# Nanobody mutations against a Curtobacterium CdiI protein

The target is a CdiI immunity protein domain-containing protein from Curtobacterium.

Target sequence: MDFEALKARTPAISSILSGAFHQDWQDDWDSAEDVWRAAIDDAPSPQISQLDADSALLIEHLHTDADVLRFISVNASGFSPQLDAMREPRQWLRTLHARVQTRTDREGAL

Starting nanobody, numbered sequentially along the chain: EVQLQASGGGFVQPGGSLRLSCAASGAIFGFGTLGWFRQAPGKEREFVSAIKISKYITHYYADSVKGRFTISRDNSKNTVYLQMNSLRAEDTATYYCAWYFVSGGRITYAYWGQGTQVTVSS

This is the structural model for those sequences.
Amino acid sequence: MDFEALKARTPAISSILSGAFHQDWQDDWDSAEDVWRAAIDDAPSPQISQLDADSALLIEHLHTDADVLRFISVNASGFSPQLDAMREPRQWLRTLHARVQTRTDREGAL
Amino acid sequence: EVQLQASGGGFVQPGGSLRLSCAASGAIFGFGTLGWFRQAPGKEREFVSAIKISKYITHYYADSVKGRFTISRDNSKNTVYLQMNSLRAEDTATYYCAWYFVSGGRITYAYWGQGTQVTVSS
């Protein structure tokens, strides 16, 4: 699998992992949950379709814990599913996808 | 893909005002740093103003623009504004917006917009 290509095809989620979760991210945020809340739950309406497309593509291509960890690694992310979310990597990816779906559903409920 | 578009530039007399806008597609203005930079012909690009969105919302201004320029955002429109008052000839430049992140005192991740020209002349 070409993880760099997948990173380029998922700009919204990759910018959260690479940007918001930079190596000093704990200077900016109290918890990883706060980052995901700001970036997904509180995402501006124009960004919802990109988040939805990105999370669907990640679920489709990242089949194992190792795949998820490799994707996080190519983003040079400071985020760890195990340490910061207390989940195994693939389990965390499923929760991320569900979180995006919840935000998408709220957009449609308006 | 992230695309930023700066607009609102123009020609104005000294002492006048302009409001620049930075609109984005693909960028999530709910976090990170949204900033304005400017470059005059023959000069290096310089920082103007930024809004950093993290656990706190923090506003930054270069010393040369403090008290004259105000940065703000409208999250519902995914847009950042730069209100420029009391304009001077030295404010003449191409103005660029950027969405970026800083770690260890350096920009580690950035997207840049196309510039908009501001000209202050009598």

All structures and binding outcomes here are computed predictions, not assay results.

## Candidate 1: Lys55Tyr+Ser103Tyr

Q: The starting nanobody is the first baseline. Its CDR2 Lys55 packs against target Asp28 and Trp29, shares a backbone hydrogen bond with Asp28 and forms a salt bridge with Asp30. Its CDR3 Ser103 touches target His22 and hydrogen-bonds to Asp24. Do two tyrosines help or hurt?

A: They hurt predicted binding badly, and no reliable pose emerges. Lost charge pairing or added bulk could be responsible, but the two mutations cannot be separated here.

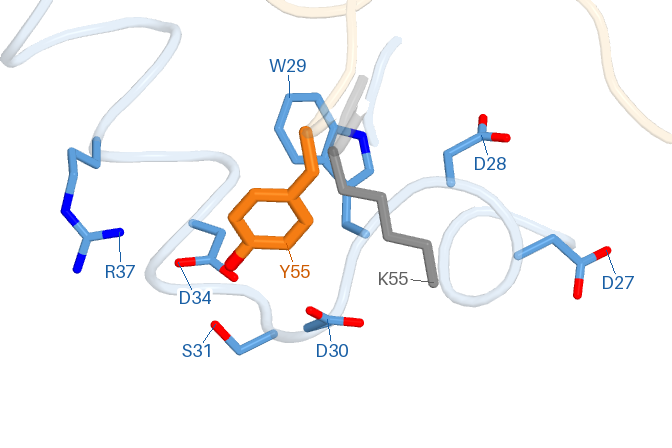
Lys55Tyr, overlaid on the baseline pose near target Asp28, Trp29 and Asp30, with the old side chain gray, the new one orange and target residues blue. In every panel, a dashed line is a polar contact in that particular model; the text counts only contacts that most of the models share.

## Candidate 2: Ile28Val

Q: Binder Ile28, in CDR1, rests against target Gln47 and Leu51. Does valine undermine what the baseline does well?

A: No, it keeps pace in the prediction, and the baseline stays. Valine retains Gln47 but loses Leu51, suggesting that the latter contact matters little.

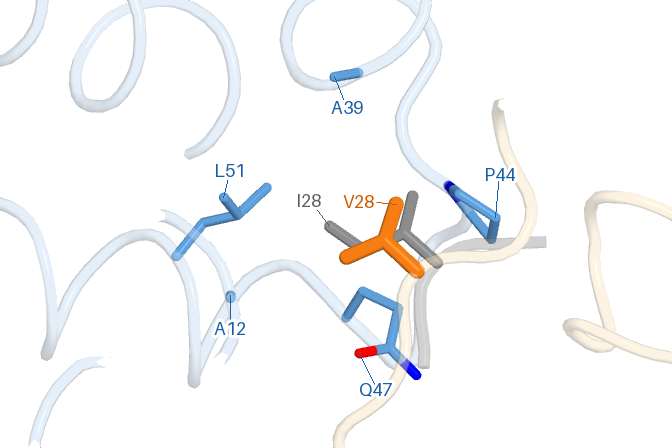
Ile28Val beside target Gln47 and Leu51.

## Candidate 3: Phe31Ile

Q: CDR1 Phe31 packs against target Ser15, Ile16, Ala20, Trp29 and Ala39. Is predicted binding weaker or stronger with isoleucine?

A: Stronger, and this becomes the baseline. Ile31 keeps all those partners except Ser15. Binder Ile28 trades target Leu51 for Ile16 and Ala39, and binder Tyr109 gains a hydrogen bond to target Ser15, though CDR2 loses packing against target Trp29. The smaller side chain may let both isoleucines share this nonpolar patch.

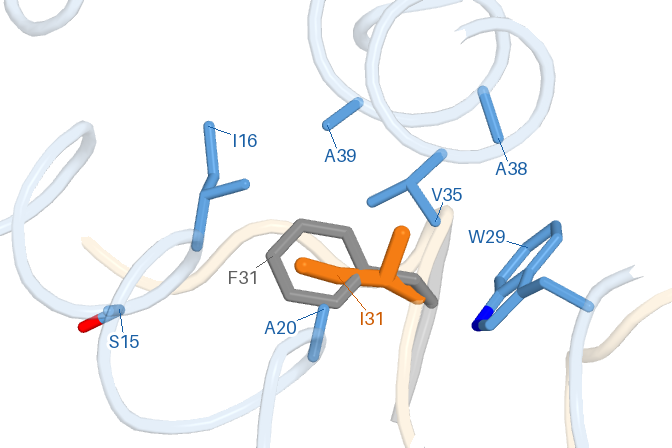
Phe31Ile among target Ile16, Ala20, Trp29 and Ala39.

## Candidate 4: Lys52Arg

Q: CDR2 Lys52 forms a salt bridge with target Asp28. Does arginine improve complementarity?

A: No, predicted binding worsens, so lysine stays. Arginine makes the same salt bridge, and the contacts do not explain the loss.

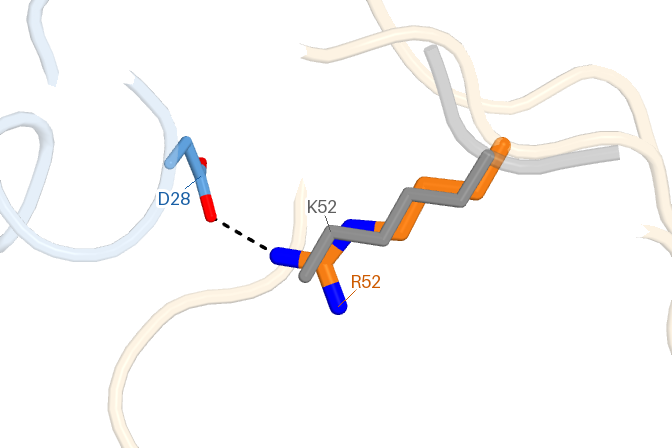
Lys52Arg beside target Asp28.

## Candidate 5: Ser54Asp

Q: CDR2 Ser54 lies against target Asp28. Could you say whether aspartate is a favourable change?

A: No, it is predicted to be unfavourable and is dropped. Asp54 still touches Asp28, bringing two negative charges together. Repulsion probably outweighs the packing that binder Lys55 regains with target Trp29.

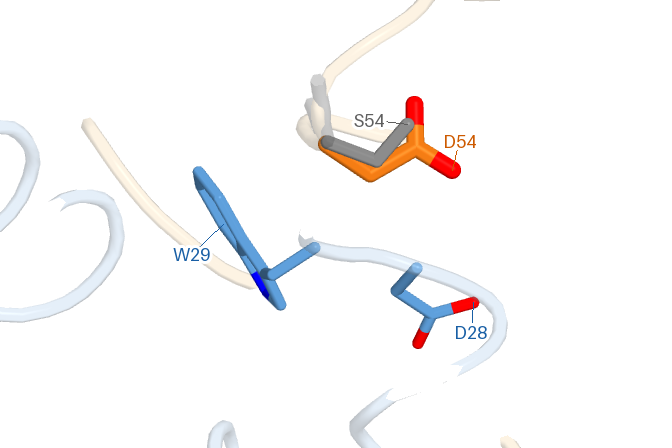
Ser54Asp near target Asp28 and Trp29.

## Candidate 6: Phe101Ser

Q: CDR3 Phe101 covers target Gly19 and Ala20. Does serine help or hurt?

A: Neither, by prediction, so the baseline keeps phenylalanine. Serine hydrogen-bonds to the Gly19 backbone and touches target His22, which may offset the ring's lost packing.

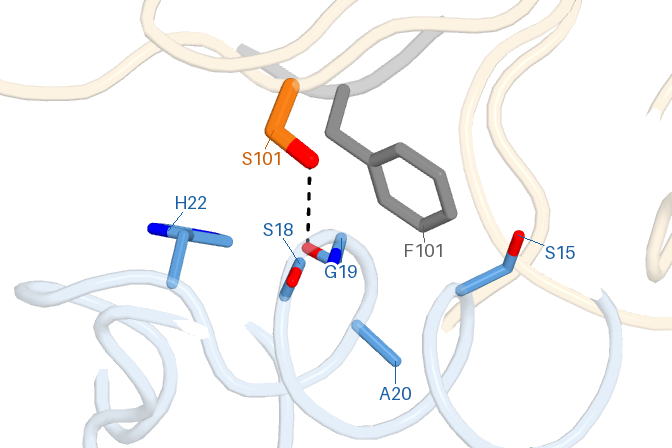
Phe101Ser near target Gly19, Ala20 and His22.

## Candidate 7: Gly30Ser

Q: CDR1 Gly30 only grazes target Trp29 and Ala38. Does serine undermine the baseline's fit?

A: No, it builds on it, improving predicted binding and becoming the baseline. Ser30 hydrogen-bonds to the Ala38 backbone. Binder Asn75 and Val102 gain hydrogen bonds to target Asp42 and His22, while those from binder Ala27 to target Gln47 and binder Tyr109 to target Ser15 disappear. The new hydroxyl plausibly anchors CDR1 against the target helix.

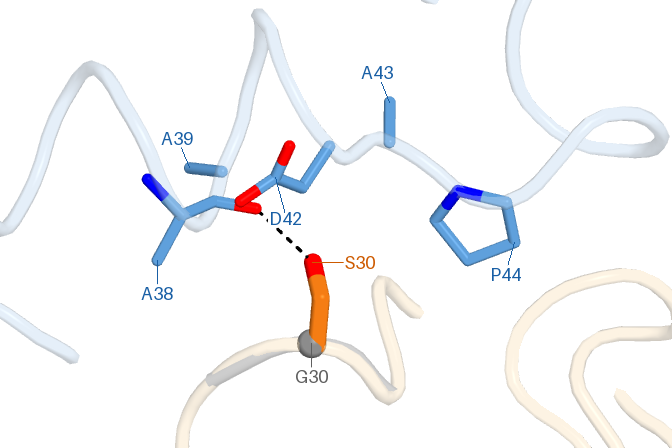
Gly30Ser beside target Ala38, Ala39 and Asp42.

## Candidate 8: Ala27Ile+Ser30Gly

Q: CDR1 Ala27 now brushes target Gln47, while binder Ser30 bonds to target Ala38. Is predicted binding weaker or stronger with isoleucine and glycine in their places?

A: Much weaker, and both are discarded. Ile27 makes a backbone hydrogen bond to Gln47 as binder Gly26 loses one. The Ala38 bond goes, along with that from binder Asn75 to target Asp42. Undoing the previous gain probably contributes, but Ile27 may add its own cost.

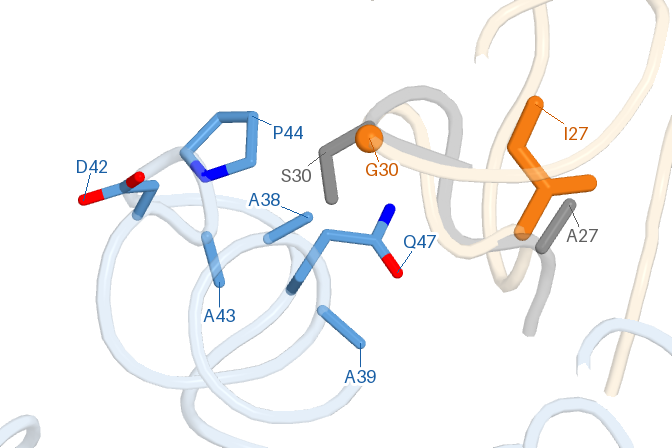
Ala27Ile+Ser30Gly near target Ala38, Asp42 and Gln47.

## Candidate 9: Lys55Ser

Q: Binder Lys55 touches target Asp28, bonds to its backbone and pairs with target Asp30. Does serine improve complementarity?

A: No, predicted binding worsens sharply, with no dependable pose, and lysine stays. Both small serine and, in candidate 1, large tyrosine remove the positive charge, which points to the salt bridge as important.

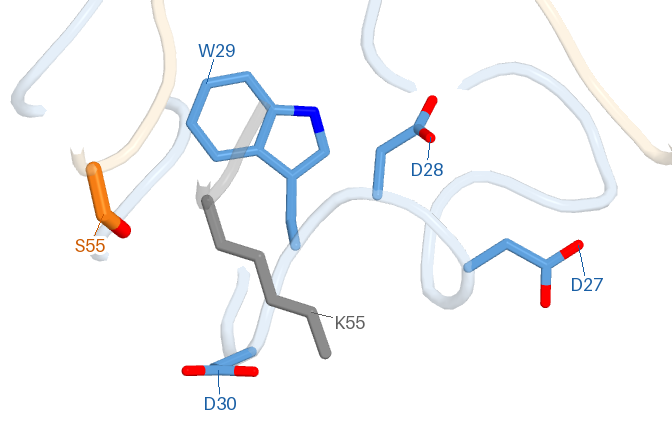
Lys55Ser near target Asp28, Trp29 and Asp30.

## Candidate 10: Phe29Ile+Ser54Gly

Q: CDR1 Phe29 scarcely reaches target Pro44, and binder Ser54 rests on target Asp28. Would isoleucine and glycine be favourable replacements?

A: Yes, the prediction is favourable, and both enter the baseline. Ile29 still only grazes Pro44, and Gly54 lightly touches target Asp28 and Trp29. Binder Lys55 shifts its packing from target Asp28 to Asp30, and binder Ile31 regains target Ala20. The loops may settle better, but neither mutation can be credited alone.

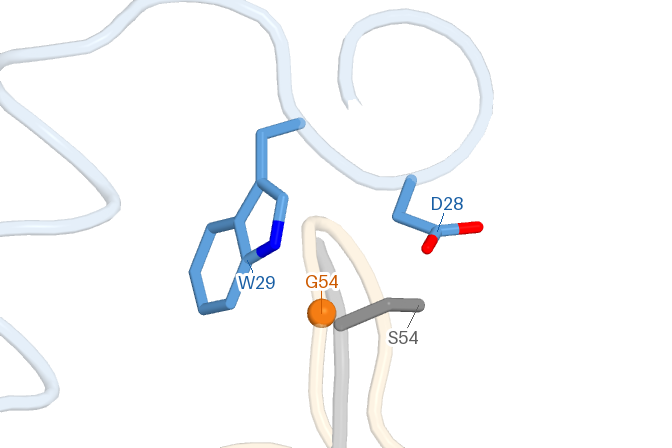
Ser54Gly near target Asp28 and Trp29.

## Candidate 11: Ile29Val

Q: Binder Ile29 makes only glancing contact with target Pro44. Does valine help or hurt?

A: It hurts predicted binding and is dropped. Valine grazes Pro44 too, so direct contact explains little. Binder Ile31 loses target Ala20 and binder Asn75 gains Pro44, hinting at an indirect effect on how CDR1 sits.

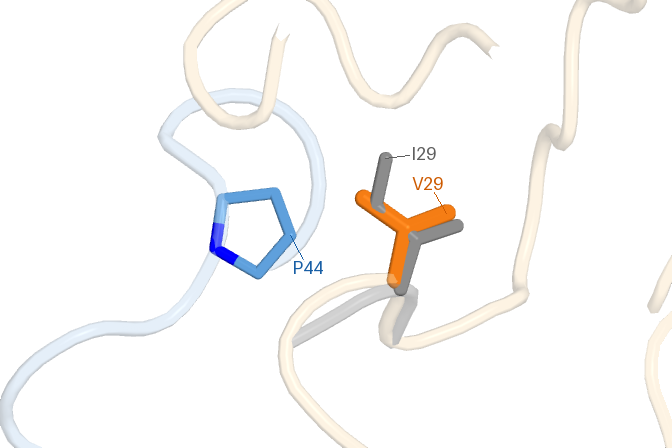
Ile29Val near target Pro44.

## Candidate 12: Ser30Ala+Ile31Phe

Q: Binder Ser30 bonds to target Ala38, and binder Ile31 packs against target Ile16, Ala20, Trp29, Ala38 and Ala39. Do alanine and phenylalanine undermine this arrangement?

A: Yes, severely in the prediction, and the baseline stands. Ala30 lacks the hydrogen bond, and Phe31 loses Ala38. Binder Ile28 moves from target Ala12 and Ala39 back to Gln47 and Leu51. The ring may displace it, although either mutation could account for the drop.

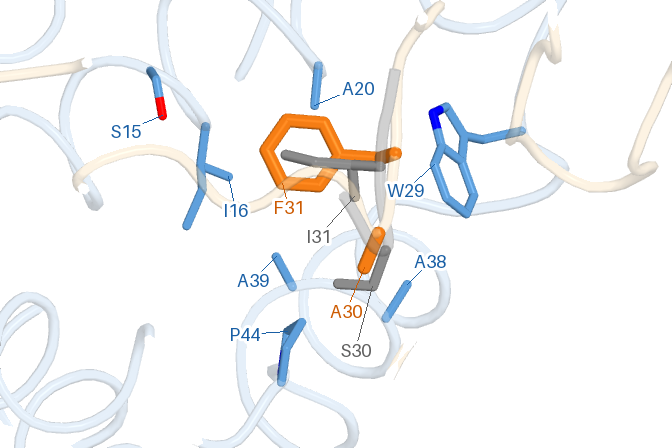
Ser30Ala+Ile31Phe among target Ile16, Trp29, Ala38 and Ala39.

## Candidate 13: Ser103Phe

Q: Binder Ser103 now hydrogen-bonds to both target His22 and Asp24. Is predicted binding weaker or stronger with phenylalanine?

A: Far weaker, so serine stays. The ring packs against target His22, Gln23 and Asp24 but replaces neither bond. Binder Gly104 also loses its backbone bond to Asp24, and binder Tyr109 loses target Ser15 and Gly19. The bulk probably shifts CDR3 out of place.

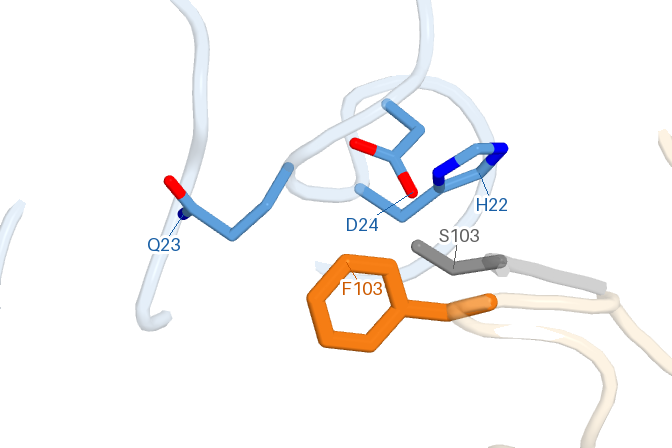
Ser103Phe against target His22, Gln23 and Asp24.

## Candidate 14: Ser30Ala

Q: Binder Ser30 hydrogen-bonds to the backbone of target Ala38. Does alanine alone improve complementarity?

A: No, predicted binding worsens greatly, and serine stays. Alanine merely brushes target Trp29, Ala38, Asp42 and Pro44. Removing just the hydroxyl is enough for a large loss, which supports the value of its bond and could explain candidate 12 without invoking Phe31.

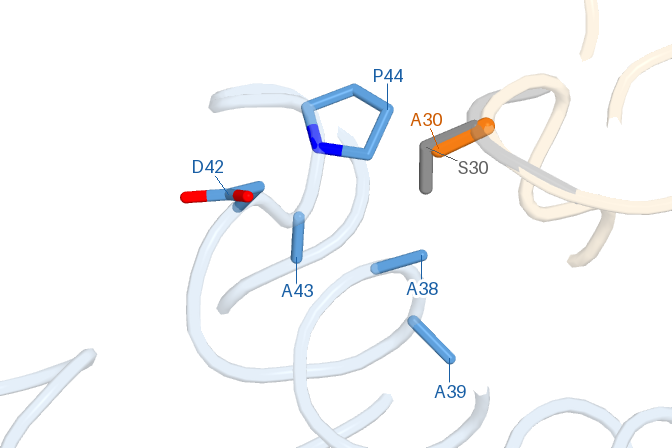
Ser30Ala near target Ala38, Asp42 and Pro44.

## Candidate 15: Ser103Tyr

Q: Binder Ser103 bonds to target His22 and Asp24. Could you say whether tyrosine, which also carries a hydroxyl, is favourable?

A: No, it is predicted to be highly unfavourable and is discarded. Tyrosine packs against target His22, Gln23 and Asp24 without either bond, and binder Val102 and Gly104 lose their backbone bonds to that loop. The hydroxyl apparently needs to sit on a short side chain.

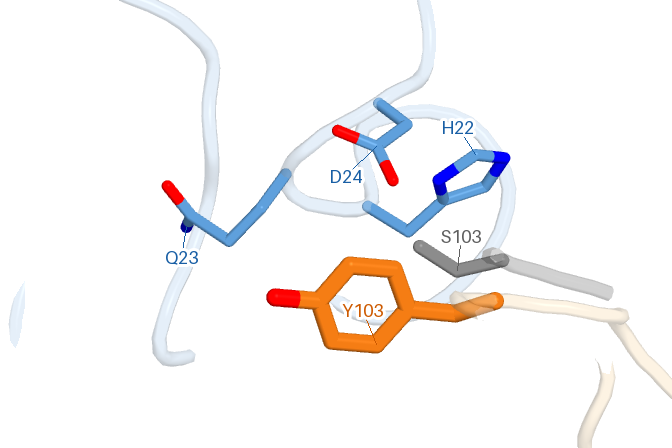
Ser103Tyr against target His22, Gln23 and Asp24.

## Candidate 16: Ile29Leu

Q: Binder Ile29 sits just within reach of target Pro44. Does its isomer leucine help or hurt?

A: It hurts predicted binding greatly, so isoleucine stays. Leucine makes the same faint contact, leaving the result unexplained. Since valine also does worse, both length and branching may matter to the loop's shape.

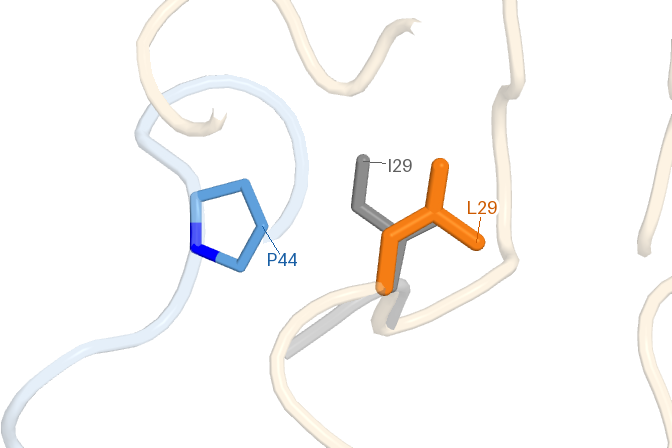
Ile29Leu near target Pro44.

## Candidate 17: Ile28Lys

Q: Binder Ile28 packs against target Ala12, Ile16 and Ala39. Does lysine undermine the baseline's fit?

A: Yes, drastically in the prediction, and it is dropped. No trustworthy pose is found. A charged side chain is probably costly to place among these nonpolar partners.

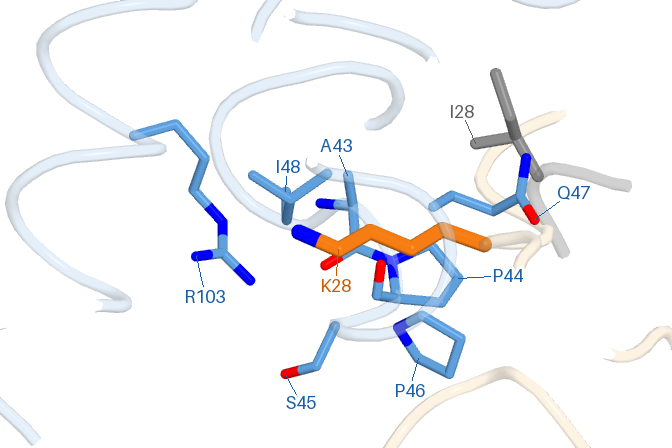
Ile28Lys, overlaid on the baseline pose near target Pro44, Gln47 and Arg103.

## Candidate 18: Ser30Met+Ile31Trp

Q: Binder Ser30 bonds to target Ala38, beside binder Ile31 in the patch around target Ile16, Trp29 and Ala39. Is predicted binding weaker or stronger with methionine and tryptophan?

A: Much weaker, with no convincing pose, so neither is kept. Methionine removes the hydroxyl, and tryptophan may crowd a site that prefers isoleucine to phenylalanine. Their separate costs are unknown.

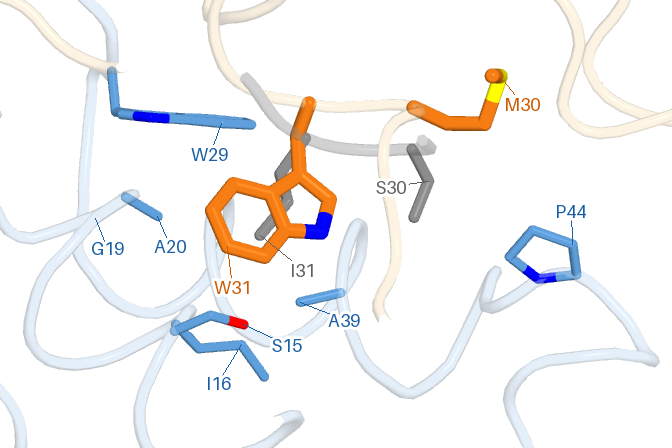
Ser30Met+Ile31Trp near target Ile16, Ala20, Trp29 and Ala39.

## Candidate 19: Ile28Ala

Q: Binder Ile28 contacts target Ala12, Ile16 and Ala39. Does alanine improve complementarity?

A: No, predicted binding worsens, and the baseline stands. Alanine touches target Pro44 and Gln47 instead, and binder Val102 loses its bond to target His22. A methyl group is probably too short for the nonpolar patch. Valine is tolerated in candidate 2, but it is larger and is tested before Ile28 reaches this site.

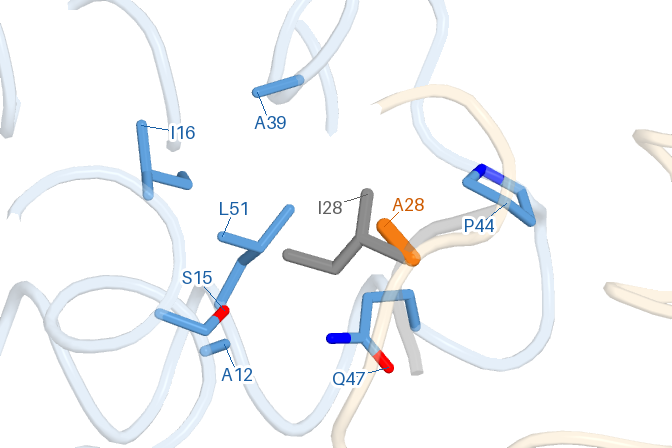
Ile28Ala among target Ala12, Ile16, Ala39, Pro44 and Gln47.

## What this target wants from a binder

The best design is candidate 10, which carries Phe29Ile+Gly30Ser+Phe31Ile+Ser54Gly. It is predicted to bind far better than the starting nanobody, with a confidently modelled interface.

Final sequence: EVQLQASGGGFVQPGGSLRLSCAASGAIISIGTLGWFRQAPGKEREFVSAIKIGKYITHYYADSVKGRFTISRDNSKNTVYLQMNSLRAEDTATYYCAWYFVSGGRITYAYWGQGTQVTVSS

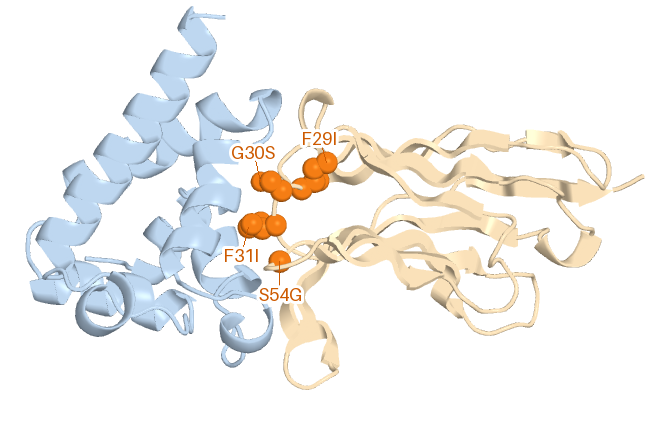
The final complex, with the target pale blue, the binder pale orange and side chains that differ from the start shown as orange spheres.

In CDR1, the predictions favor branched nonpolar side chains at binder positions 28 and 31, against target Ala12, Ile16, Ala20, Trp29 and Ala39. Between them, they favor serine at 30, bonded to the target Ala38 backbone. At binder position 29, isoleucine beats valine and leucine despite hardly touching the target.

In CDR2, they favor lysines at 52 and 55, paired with target Asp28 and Asp30, and a small uncharged residue at 54. In CDR3, they favor serine at 103, which joins the backbones of binder Val102 and Gly104 in bonding to target His22 and Asp24. Binder position 101 accepts phenylalanine or serine. Binder Trp99 and Tyr109 pack around target Ser15, and framework Asn75 and Asn78 meet target Asp42, Pro44 and Pro46, though none of these four binder residues is varied.

The predictions argue against removing the binder's charge at 55 or hydroxyl at 30, and against lysine or alanine at 28, large rings at 31 or 103, arginine at 52 and an acid at 54.